How does a binder cover a patch of leucine, isoleucine and valine while also satisfying the charges of both signs around it? That is the problem at this site on a histidine kinase from Enterobacterales, where helices supply the nonpolar surface and a neighboring loop offers acidic side chains and exposed backbone. The binder is a nanobody. All structures and effects on binding described here are predictions, and none is an experimental result.

The target, which may be a single domain of the kinase, is: MEQRTSVSTESQLAEYIKNAGPQYTSEKEVIAIIYKQLAAVKLRVSNKDIILALLERLESEQDVVQLDIYRQALELIVQRVPEDIPS

The starting nanobody is: EVQVVESGGGLVQPGGSLRLSCAASGFTSGSDIYAMAWYRQAPGNQHERVAIIFPKGYTYYRDSVKGRFTISRDNAKNTGYLQMNSLKSEDTAVYYCATIVGSPDDPDDLRKYWGQGTQVTVSS

A model of the two together, with the target as the first chain:
Amino acid sequence: MEQRTSVSTESQLAEYIKNAGPQYTSEKEVIAIIYKQLAAVKLRVSNKDIILALLERLESEQDVVQLDIYRQALELIVQRVPEDIPS
Amino acid sequence: EVQVVESGGGLVQPGGSLRLSCAASGFTSGSDIYAMAWYRQAPGNQHERVAIIFPKGYTYYRDSVKGRFTISRDNAKNTGYLQMNSLKSEDTAVYYCATIVGSPDDPDDLRKYWGQGTQVTVSS
């Protein structure tokens, strides 16, 4: 049953959105849209999947405002990539 | 156990150049560097990302360094570089490399590893 994998990915996405803060609302909306699109066809949505989707949008988008939103969304994902154990 | 080691920092006069290196090692078989970023922190300031390079050579720079700094990587050596030209006193900081690598158990589960930092001082 695929629900277990989807729940874990949804928890990761929710944590990214919650911790991003209010000044990145449009960036959070883009990430949520990308996640929903991927989750419709994948059992598991990874950070690589989301990064790839953002890079593809950066490649094809011509609107400078949208490009900036995609760059900021990419920054949020990179910031939320788990760090190694602090020592 | 991935290890990240920065080098190439030092004292330089305004207008000078430095090249920072970020050597990553300790990967499990099949894992490699997915993305690499340089951050910096001056005393009393927060960390700020300076540059990042992704697969297929996509790069992004902080506006204050765009045109002066160039990020690159040599995948065969698992090493990244930050070429810093036209250095200004405002560039004085400890520079940290962040290396983004797939987890040992799942290459799609990315992990971020930090180096110890290297001091760059731009002073007359």
């Amino acid at each position: 049953m695929e629900q277990r994998t989807s729940v874990s990915t949804e928890s990761q996405l929710a944590e990214y959105i919650k911790n991003a803060g209010p000044q990145y609302t449009s960036e959070k909306e883009v990430i949520a849209i990308i996640y929903k699109q991927l989750a419709a066809v994948k059992l598991r949505v990874s950070n690589k999947d989301i990064i790839l989707a953002l890079l593809e949008r950066l490649e094809s988008e011509q609107d400078v405002v949208q490009l900036d939103i995609y760059r900021q969304a990419l920054e949020l994902i990179v910031q939320r990539v788990p760090e190694d154990i602090p020592s | 156990e991935v290890q990240v080691v920065e080098s190439g920092g030092g004292l330089v006069q305004p207008g000078g150049s430095l090249r920072l290196s970020c050597a990553a090692s300790g990967f499990t078989s099949g894992s490699d560097i997915y993305a690499m970023a340089w951050y910096r922190q001056a005393p009393g300031n927060q960390h700020e990302r300076v540059a990042i390079i992704f697969p297929k050579g996509y790069t992004y720079y902080r506006d204050s360094v765009k045109g002066r700094f160039t990020i690159s990587r040599d995948n065969a050596k698992n090493t990244g570089y930050l070429q810093m030209n036209s250095l200004k006193s405002e560039d004085t900081a400890v520079y940290y490399c962040a290396t983004i690598v797939g987890s040992p158990d799942d290459p799609d589960d990315l992990r971020k590893y930090w180096g110890q930092g290297t001091q760059v001082t731009v002073s007359s």

Numbering is sequential along each chain and follows no antibody scheme. At the start, the binder's CDR2 lies against the target's helices, CDR1 meets target K48 and I51, and CDR3 reaches target R44, K48 and the stretch from V78 to D84. Each trial makes one mutation in the parent sequence, meaning the best binder design so far.

What happens with F54→A in CDR2?

It is predicted to impair binding severely. In the parent, the F54 ring rests against target I51, L55, L74 and V78, whereas the alanine variant cannot be placed reliably on the target. A methyl group is probably far too small to span this nonpolar patch.

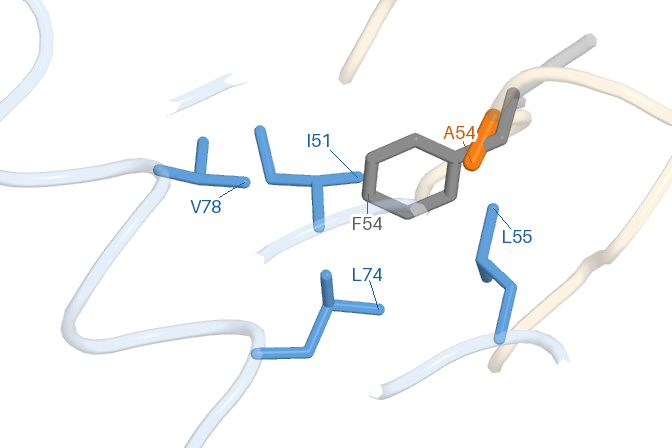
F54→A is shown with target I51, L55, L74 and V78, with the old side chain in gray, the new one in orange and the target's residues in blue. The close-ups each come from a single predicted structure, whose polar contacts are dashed; some don't hold up in repeat predictions, and the text doesn't count them.

How does D106→E in CDR3 fare?

It comes out behind in the prediction. Binder D106 forms a salt bridge with target R44, while glutamate holds no lasting contact with the target. The charge is the same, so the pairing seems to depend on where the shorter side chain puts it.

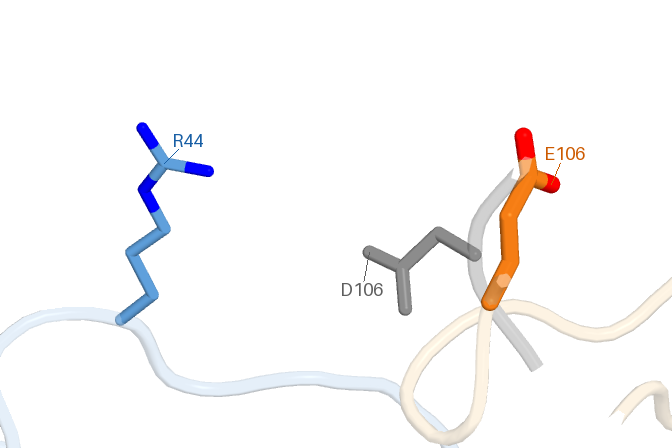
D106→E is shown beside target R44.

What does K56→N do in CDR2?

It is predicted to improve binding, and N56 joins the parent sequence. The lysine has no stable partner on the target, and the asparagine only grazes target L55. Elsewhere, binder R49 loses its packing against target E75. These small changes do not explain the gain well.

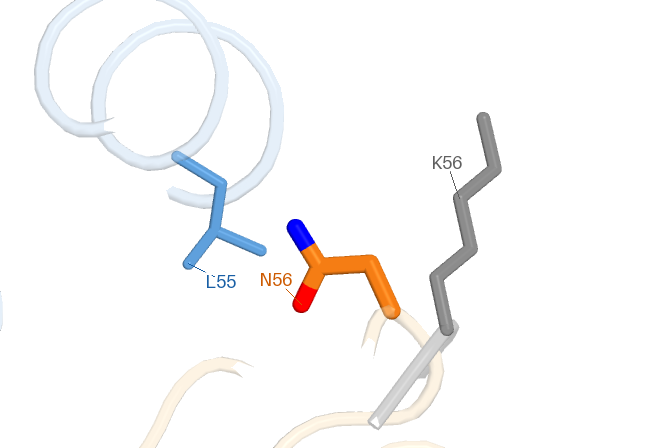
K56→N is shown beside target L55.

And what of N56→F at the same position?

This mutation is computed to be unfavorable, so N56 stays. Phenylalanine gives up the light contact with target L55 and finds no replacement. Binder Y58 trades target L58 for E59, and the backbone of binder P107 gains a hydrogen bond to target K48. Binder D108 meets target S46 but loses its salt bridge to K48. With lysine and phenylalanine both trailing asparagine, a compact polar residue may suit this position.

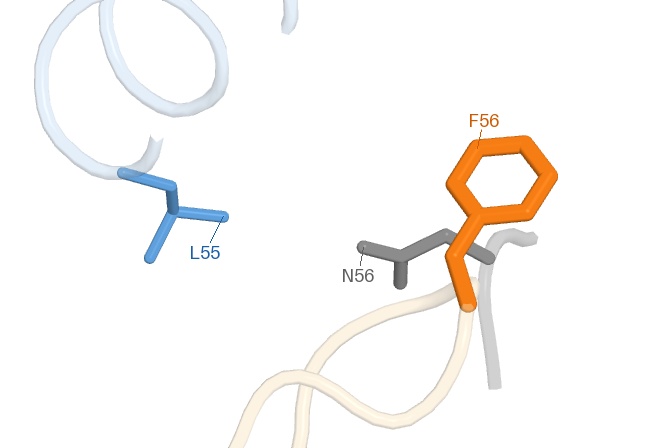
N56→F is shown beside target L55.

What follows from Y60→R in CDR2?

The variant comes out far behind in the prediction. Binder Y60 lies against target R71, L74 and E75, but arginine keeps only R71, and the nanobody shifts on the target. Binder I100 now meets target V78 and V81, and binder L110 meets target N47. Meanwhile, binder Y34 leaves target I51 and binder D108 loses its salt bridge to target K48. Replacing a ring with a positive charge next to R71 plausibly prompts the move.

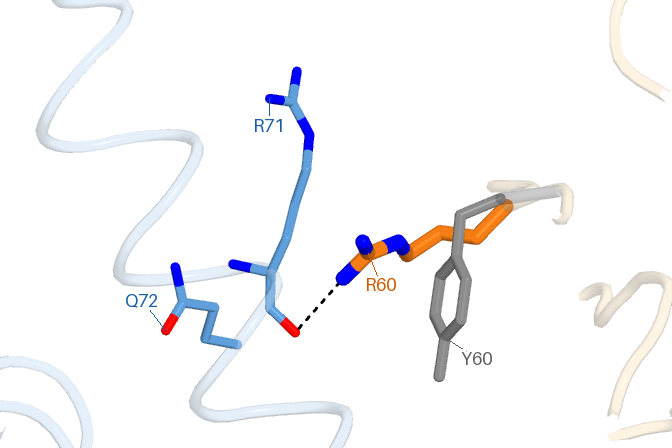
Y60→R is shown with target R71 and Q72, with the old binder overlaid on the new pose.

How does the design respond to L110→F in CDR3?

The mutation is computed to be strongly unfavorable. Binder L110 sits against target K48, a lysine whose hydrocarbon stem can offer nonpolar contact. With phenylalanine, the prediction reaches no dependable arrangement of the complex, perhaps because the rigid ring does not fit the space.

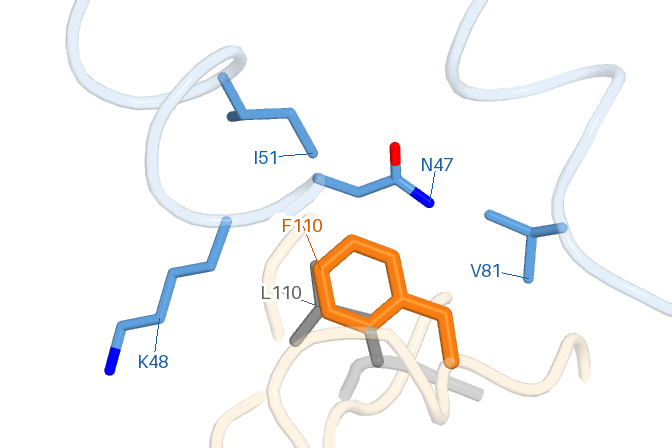
L110→F is shown among target N47, K48, I51 and V81.

What about L110→V?

Valine is predicted to impair binding greatly. Where leucine has its contact with target K48, this variant has no trustworthy placement at all. Since both a larger and a smaller nonpolar residue do poorly, leucine's particular reach and shape appear to matter.

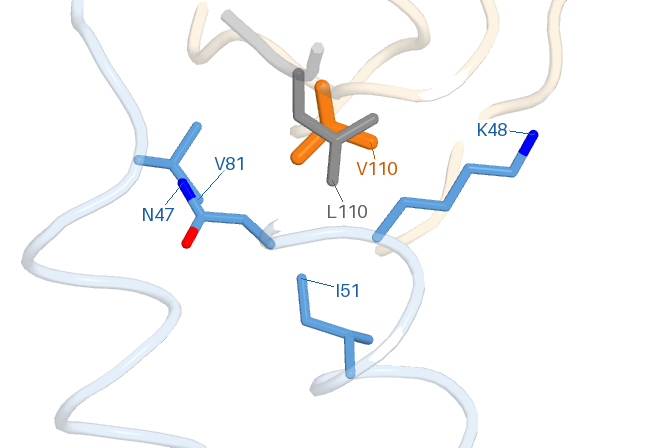
L110→V is shown among target N47, K48, I51 and V81.

What is the effect of T59→I in CDR2?

It falls far behind in the prediction. Neither residue makes a persistent contact with the target, but the neighboring binder Y60 loses target L74, while binder R49 regains packing against target E75. Threonine may help position the strand that carries Y60, though the contacts do not account for so large a loss.

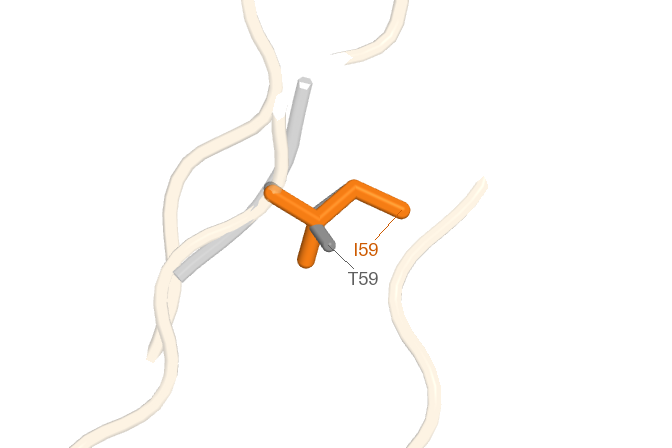
T59→I is shown with the old binder overlaid on the new pose, and no target residue is near enough to draw.

Where does R111→Y in CDR3 leave the design?

It is computed to be unfavorable. Arginine and tyrosine both lie against target P82, and the visible loss is elsewhere, between binder Y60 and target L74. Arginine's positive charge may suit the nearby acidic E83 and D84 of the target, but the contacts alone give no clear cause.

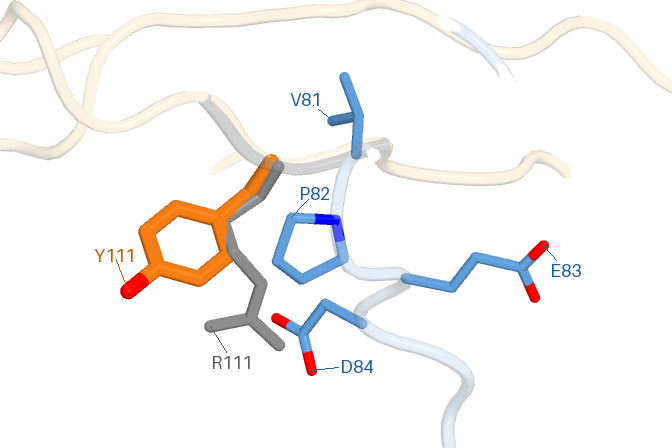
R111→Y is shown along target V81, P82, E83 and D84.

What comes of K112→A, one residue along?

A large loss of binding is predicted. Binder K112 hydrogen-bonds to the backbone of target V78, lies along target V81 and E83, and pairs its own backbone with that of target P82 and D84. The alanine variant has no reliable binding geometry. Alanine could in principle keep the backbone pairing, which suggests that the lysine side chain helps hold this segment in place.

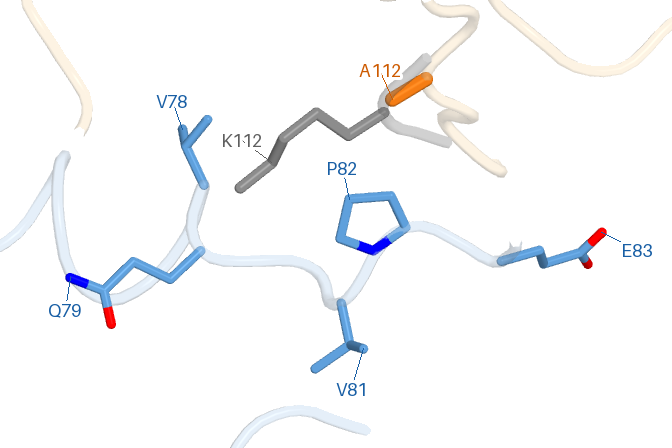
K112→A is shown with target V78, Q79, V81, P82 and E83.

How does F54→L in CDR2 compare with the parent?

It comes out far behind in the prediction. Leucine still reaches target L55 and L74 but loses I51 and V78. Binder R49 gains packing against target E75 and binder P107 gains a backbone hydrogen bond to target K48, without making up the difference. Being nonpolar is apparently not enough here, as the side chain must also bridge the patch.

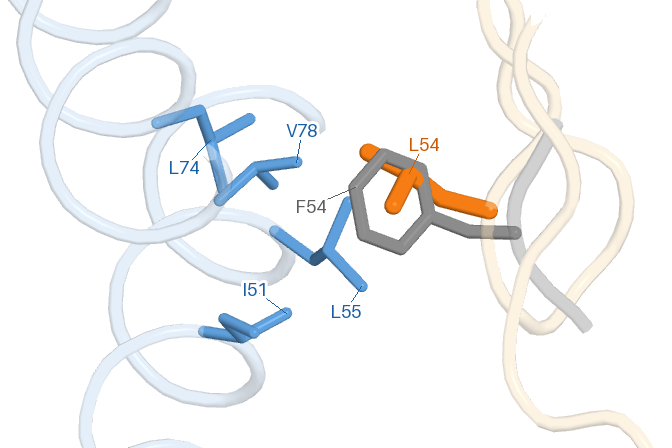
L54 from the F54→L mutation is shown with target I51, L55, L74 and V78.

What does K112→F do in CDR3?

It is computed to be highly unfavorable. The lysine's contacts from target V78 to D84 give way to a complex too uncertain to interpret. Phenylalanine offers ample nonpolar surface, but it lacks lysine's flexibility and cannot donate a side-chain hydrogen bond to V78. Either difference could matter.

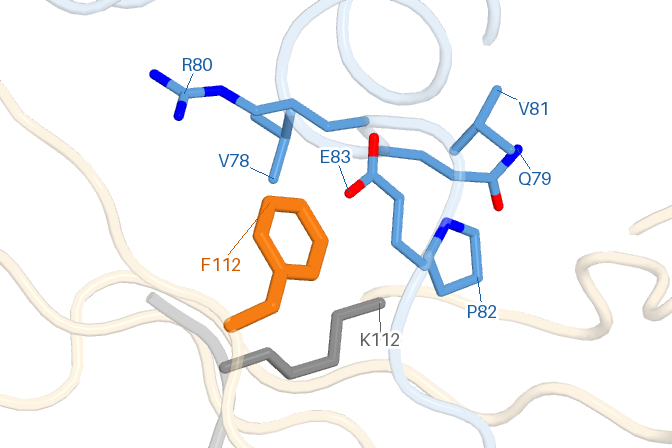
K112→F is shown along target V78 through E83.

And K112→V?

This too is predicted to impair binding severely. The variant cannot be positioned with any certainty, so the fate of the parent's backbone pairing with target P82 and D84 is unknown. Valine generally suits an extended backbone, but it has neither the length nor the amino group with which lysine seems to reach target V78.

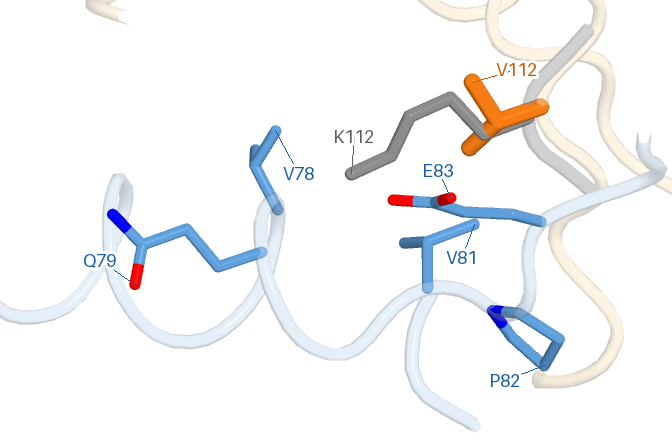
K112→V is shown with target V78, Q79, V81, P82 and E83, with the variant overlaid on the earlier design's pose.

What happens with Y60→H in CDR2?

Histidine comes out behind in the prediction. Tyrosine's contact with target R71, L74 and E75 dwindles to a light brush against R71 and E75. The smaller, more polar ring probably covers too little of this helix, although the predicted cost is less than with arginine.

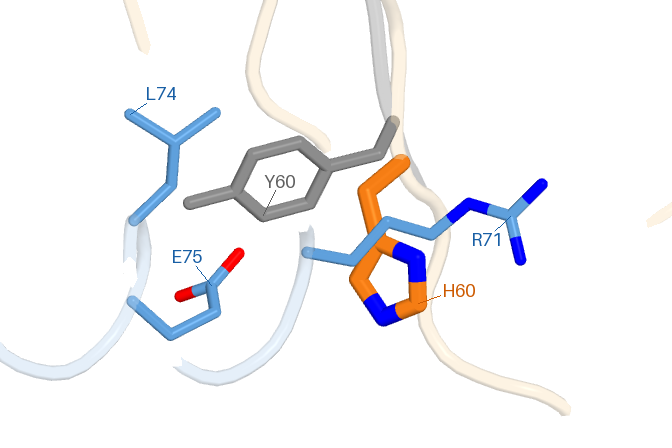
Y60→H is shown with target R71, L74 and E75.

How does Y34→L in CDR1 fare?

It comes out ahead in the prediction, and L34 is carried forward alongside N56 in the parent sequence. Tyrosine touches target K48, I51 and L52, whereas leucine meets only I51. A compact aliphatic residue may fit more comfortably against that isoleucine, but the narrower contact does not by itself explain the improvement.

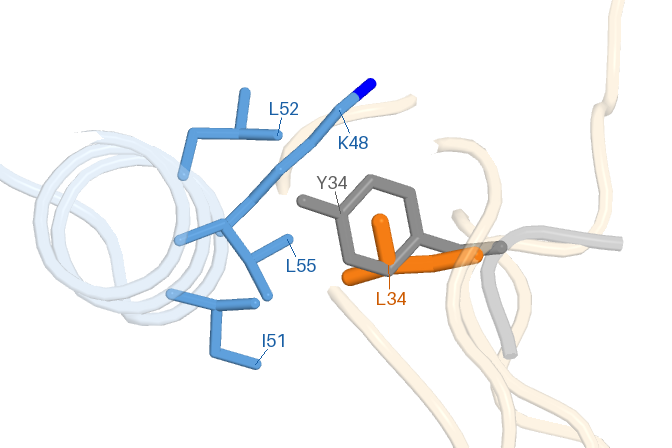
Y34→L is shown with target K48, I51, L52 and L55.

What is the effect of F54→Y on this new parent?

It is predicted to impair binding. The ring keeps target L55, L74 and V78 but loses I51. Binder I52 also parts from target V78, and binder Y60 loses target L74 while gaining a hydrogen bond to target R71. Binder R49 moves away from the like charge of R71. The added hydroxyl is probably awkward in such a nonpolar spot and may unsettle the packing around it.

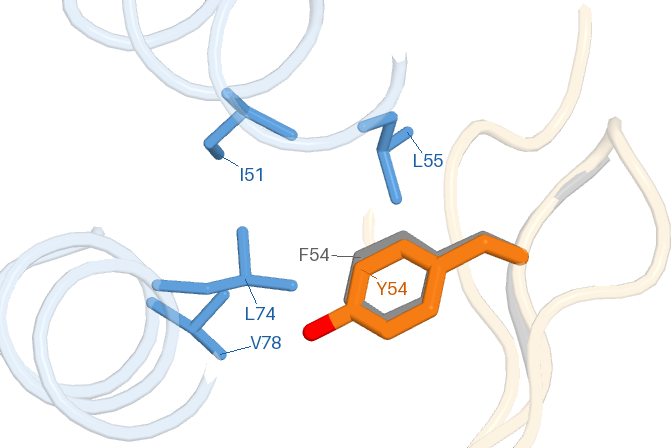
F54→Y is shown with target I51, L55, L74 and V78.

What follows from Y58→T in CDR2?

The mutation is computed to be unfavorable. Binder Y58 covers target L55, L58 and L74, while threonine only skims L55. Binder Y60 also loses its contact with target L74 and its hydrogen bond to target E75, although binder R49 no longer sits close to target R71. The large ring likely both shields the leucines and supports Y60.

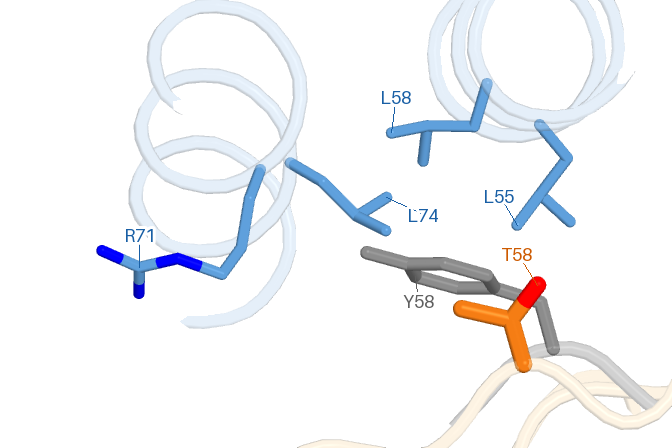
Y58→T is shown with target L55, L58, R71 and L74.

Where does Y60→S leave the design?

It comes out behind in the prediction. Serine retains the hydrogen bond that tyrosine makes to target E75 in this parent, but loses the ring's packing against target R71, L74 and E75. The close approach of binder R49 to target R71 disappears as well. A hydroxyl alone seems to supply only part of what tyrosine offers.

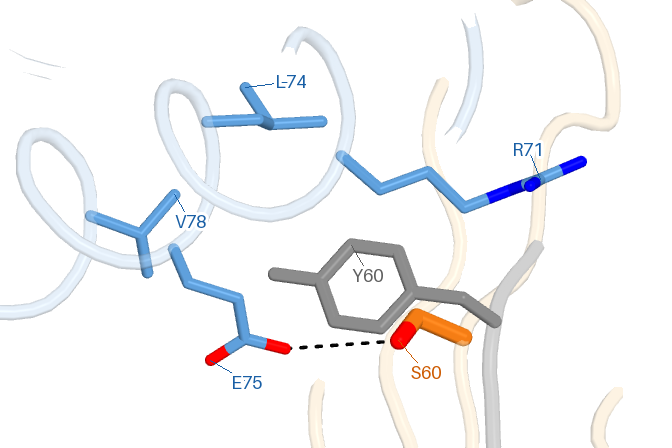
Y60→S is shown with target R71, L74, E75 and V78.

What comes of K112→N in CDR3?

It is computed to be strongly unfavorable. In place of lysine's hydrogen bonds and packing between target V78 and D84, no credible bound arrangement emerges. Asparagine can donate hydrogen bonds but is short and neutral. Together with alanine, phenylalanine and valine, it suggests that this position needs lysine's combination of reach and a charged tip.

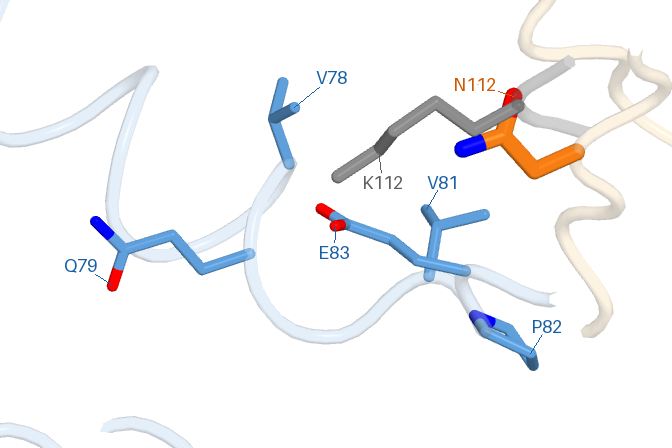
K112→N is shown with target V78, Q79, V81, P82 and E83.

Which design comes out best overall?

The nanobody carrying K56→N and Y34→L finishes far ahead of the start in the prediction, with moderate confidence in its modelled interface. In this complex, binder L34 rests against target I51 and binder N56 forms a hydrogen bond with target E59, which may help explain the preference for asparagine.

Its sequence is: EVQVVESGGGLVQPGGSLRLSCAASGFTSGSDILAMAWYRQAPGNQHERVAIIFPNGYTYYRDSVKGRFTISRDNAKNTGYLQMNSLKSEDTAVYYCATIVGSPDDPDDLRKYWGQGTQVTVSS

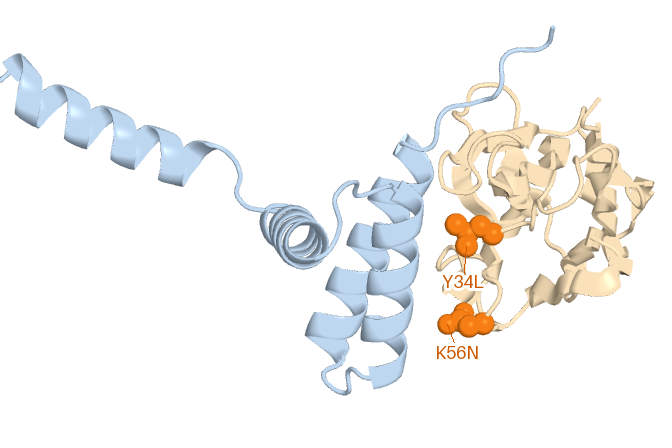
The whole final complex shows the target in pale blue and the binder in pale orange, with the side chains from Y34→L and K56→N as orange spheres.

What, then, does this target want from a binder?

Over the helices, the predictions favor broad aromatic side chains from CDR2. Binder F54 spans target I51, L55, L74 and V78 and does best without a hydroxyl. Binder Y58 covers the adjoining leucines, and binder Y60 combines ring packing with a hydrogen bond to target E75. At the edge of this patch, where both predicted gains arise, more compact residues are preferred: leucine at binder position 34 and asparagine at 56.

In CDR3, the predictions favor lysine at 112, with its side chain reaching the backbone of target V78 and its own backbone paired with the target's loop. They also favor leucine at 110, arginine over tyrosine at 111, and aspartate over glutamate at 106, opposite target R44. Binder D108 pairs with target K48 and binder W114 with target E83, though no trial tests either directly.

The predictions argue against shrinking the CDR2 rings, putting arginine at binder position 60 beside target R71, resizing binder L110 or replacing binder K112. They also caution against assuming that a residue without target contacts is free to change, since K56→N is computed to help while T59→I is computed to do great harm.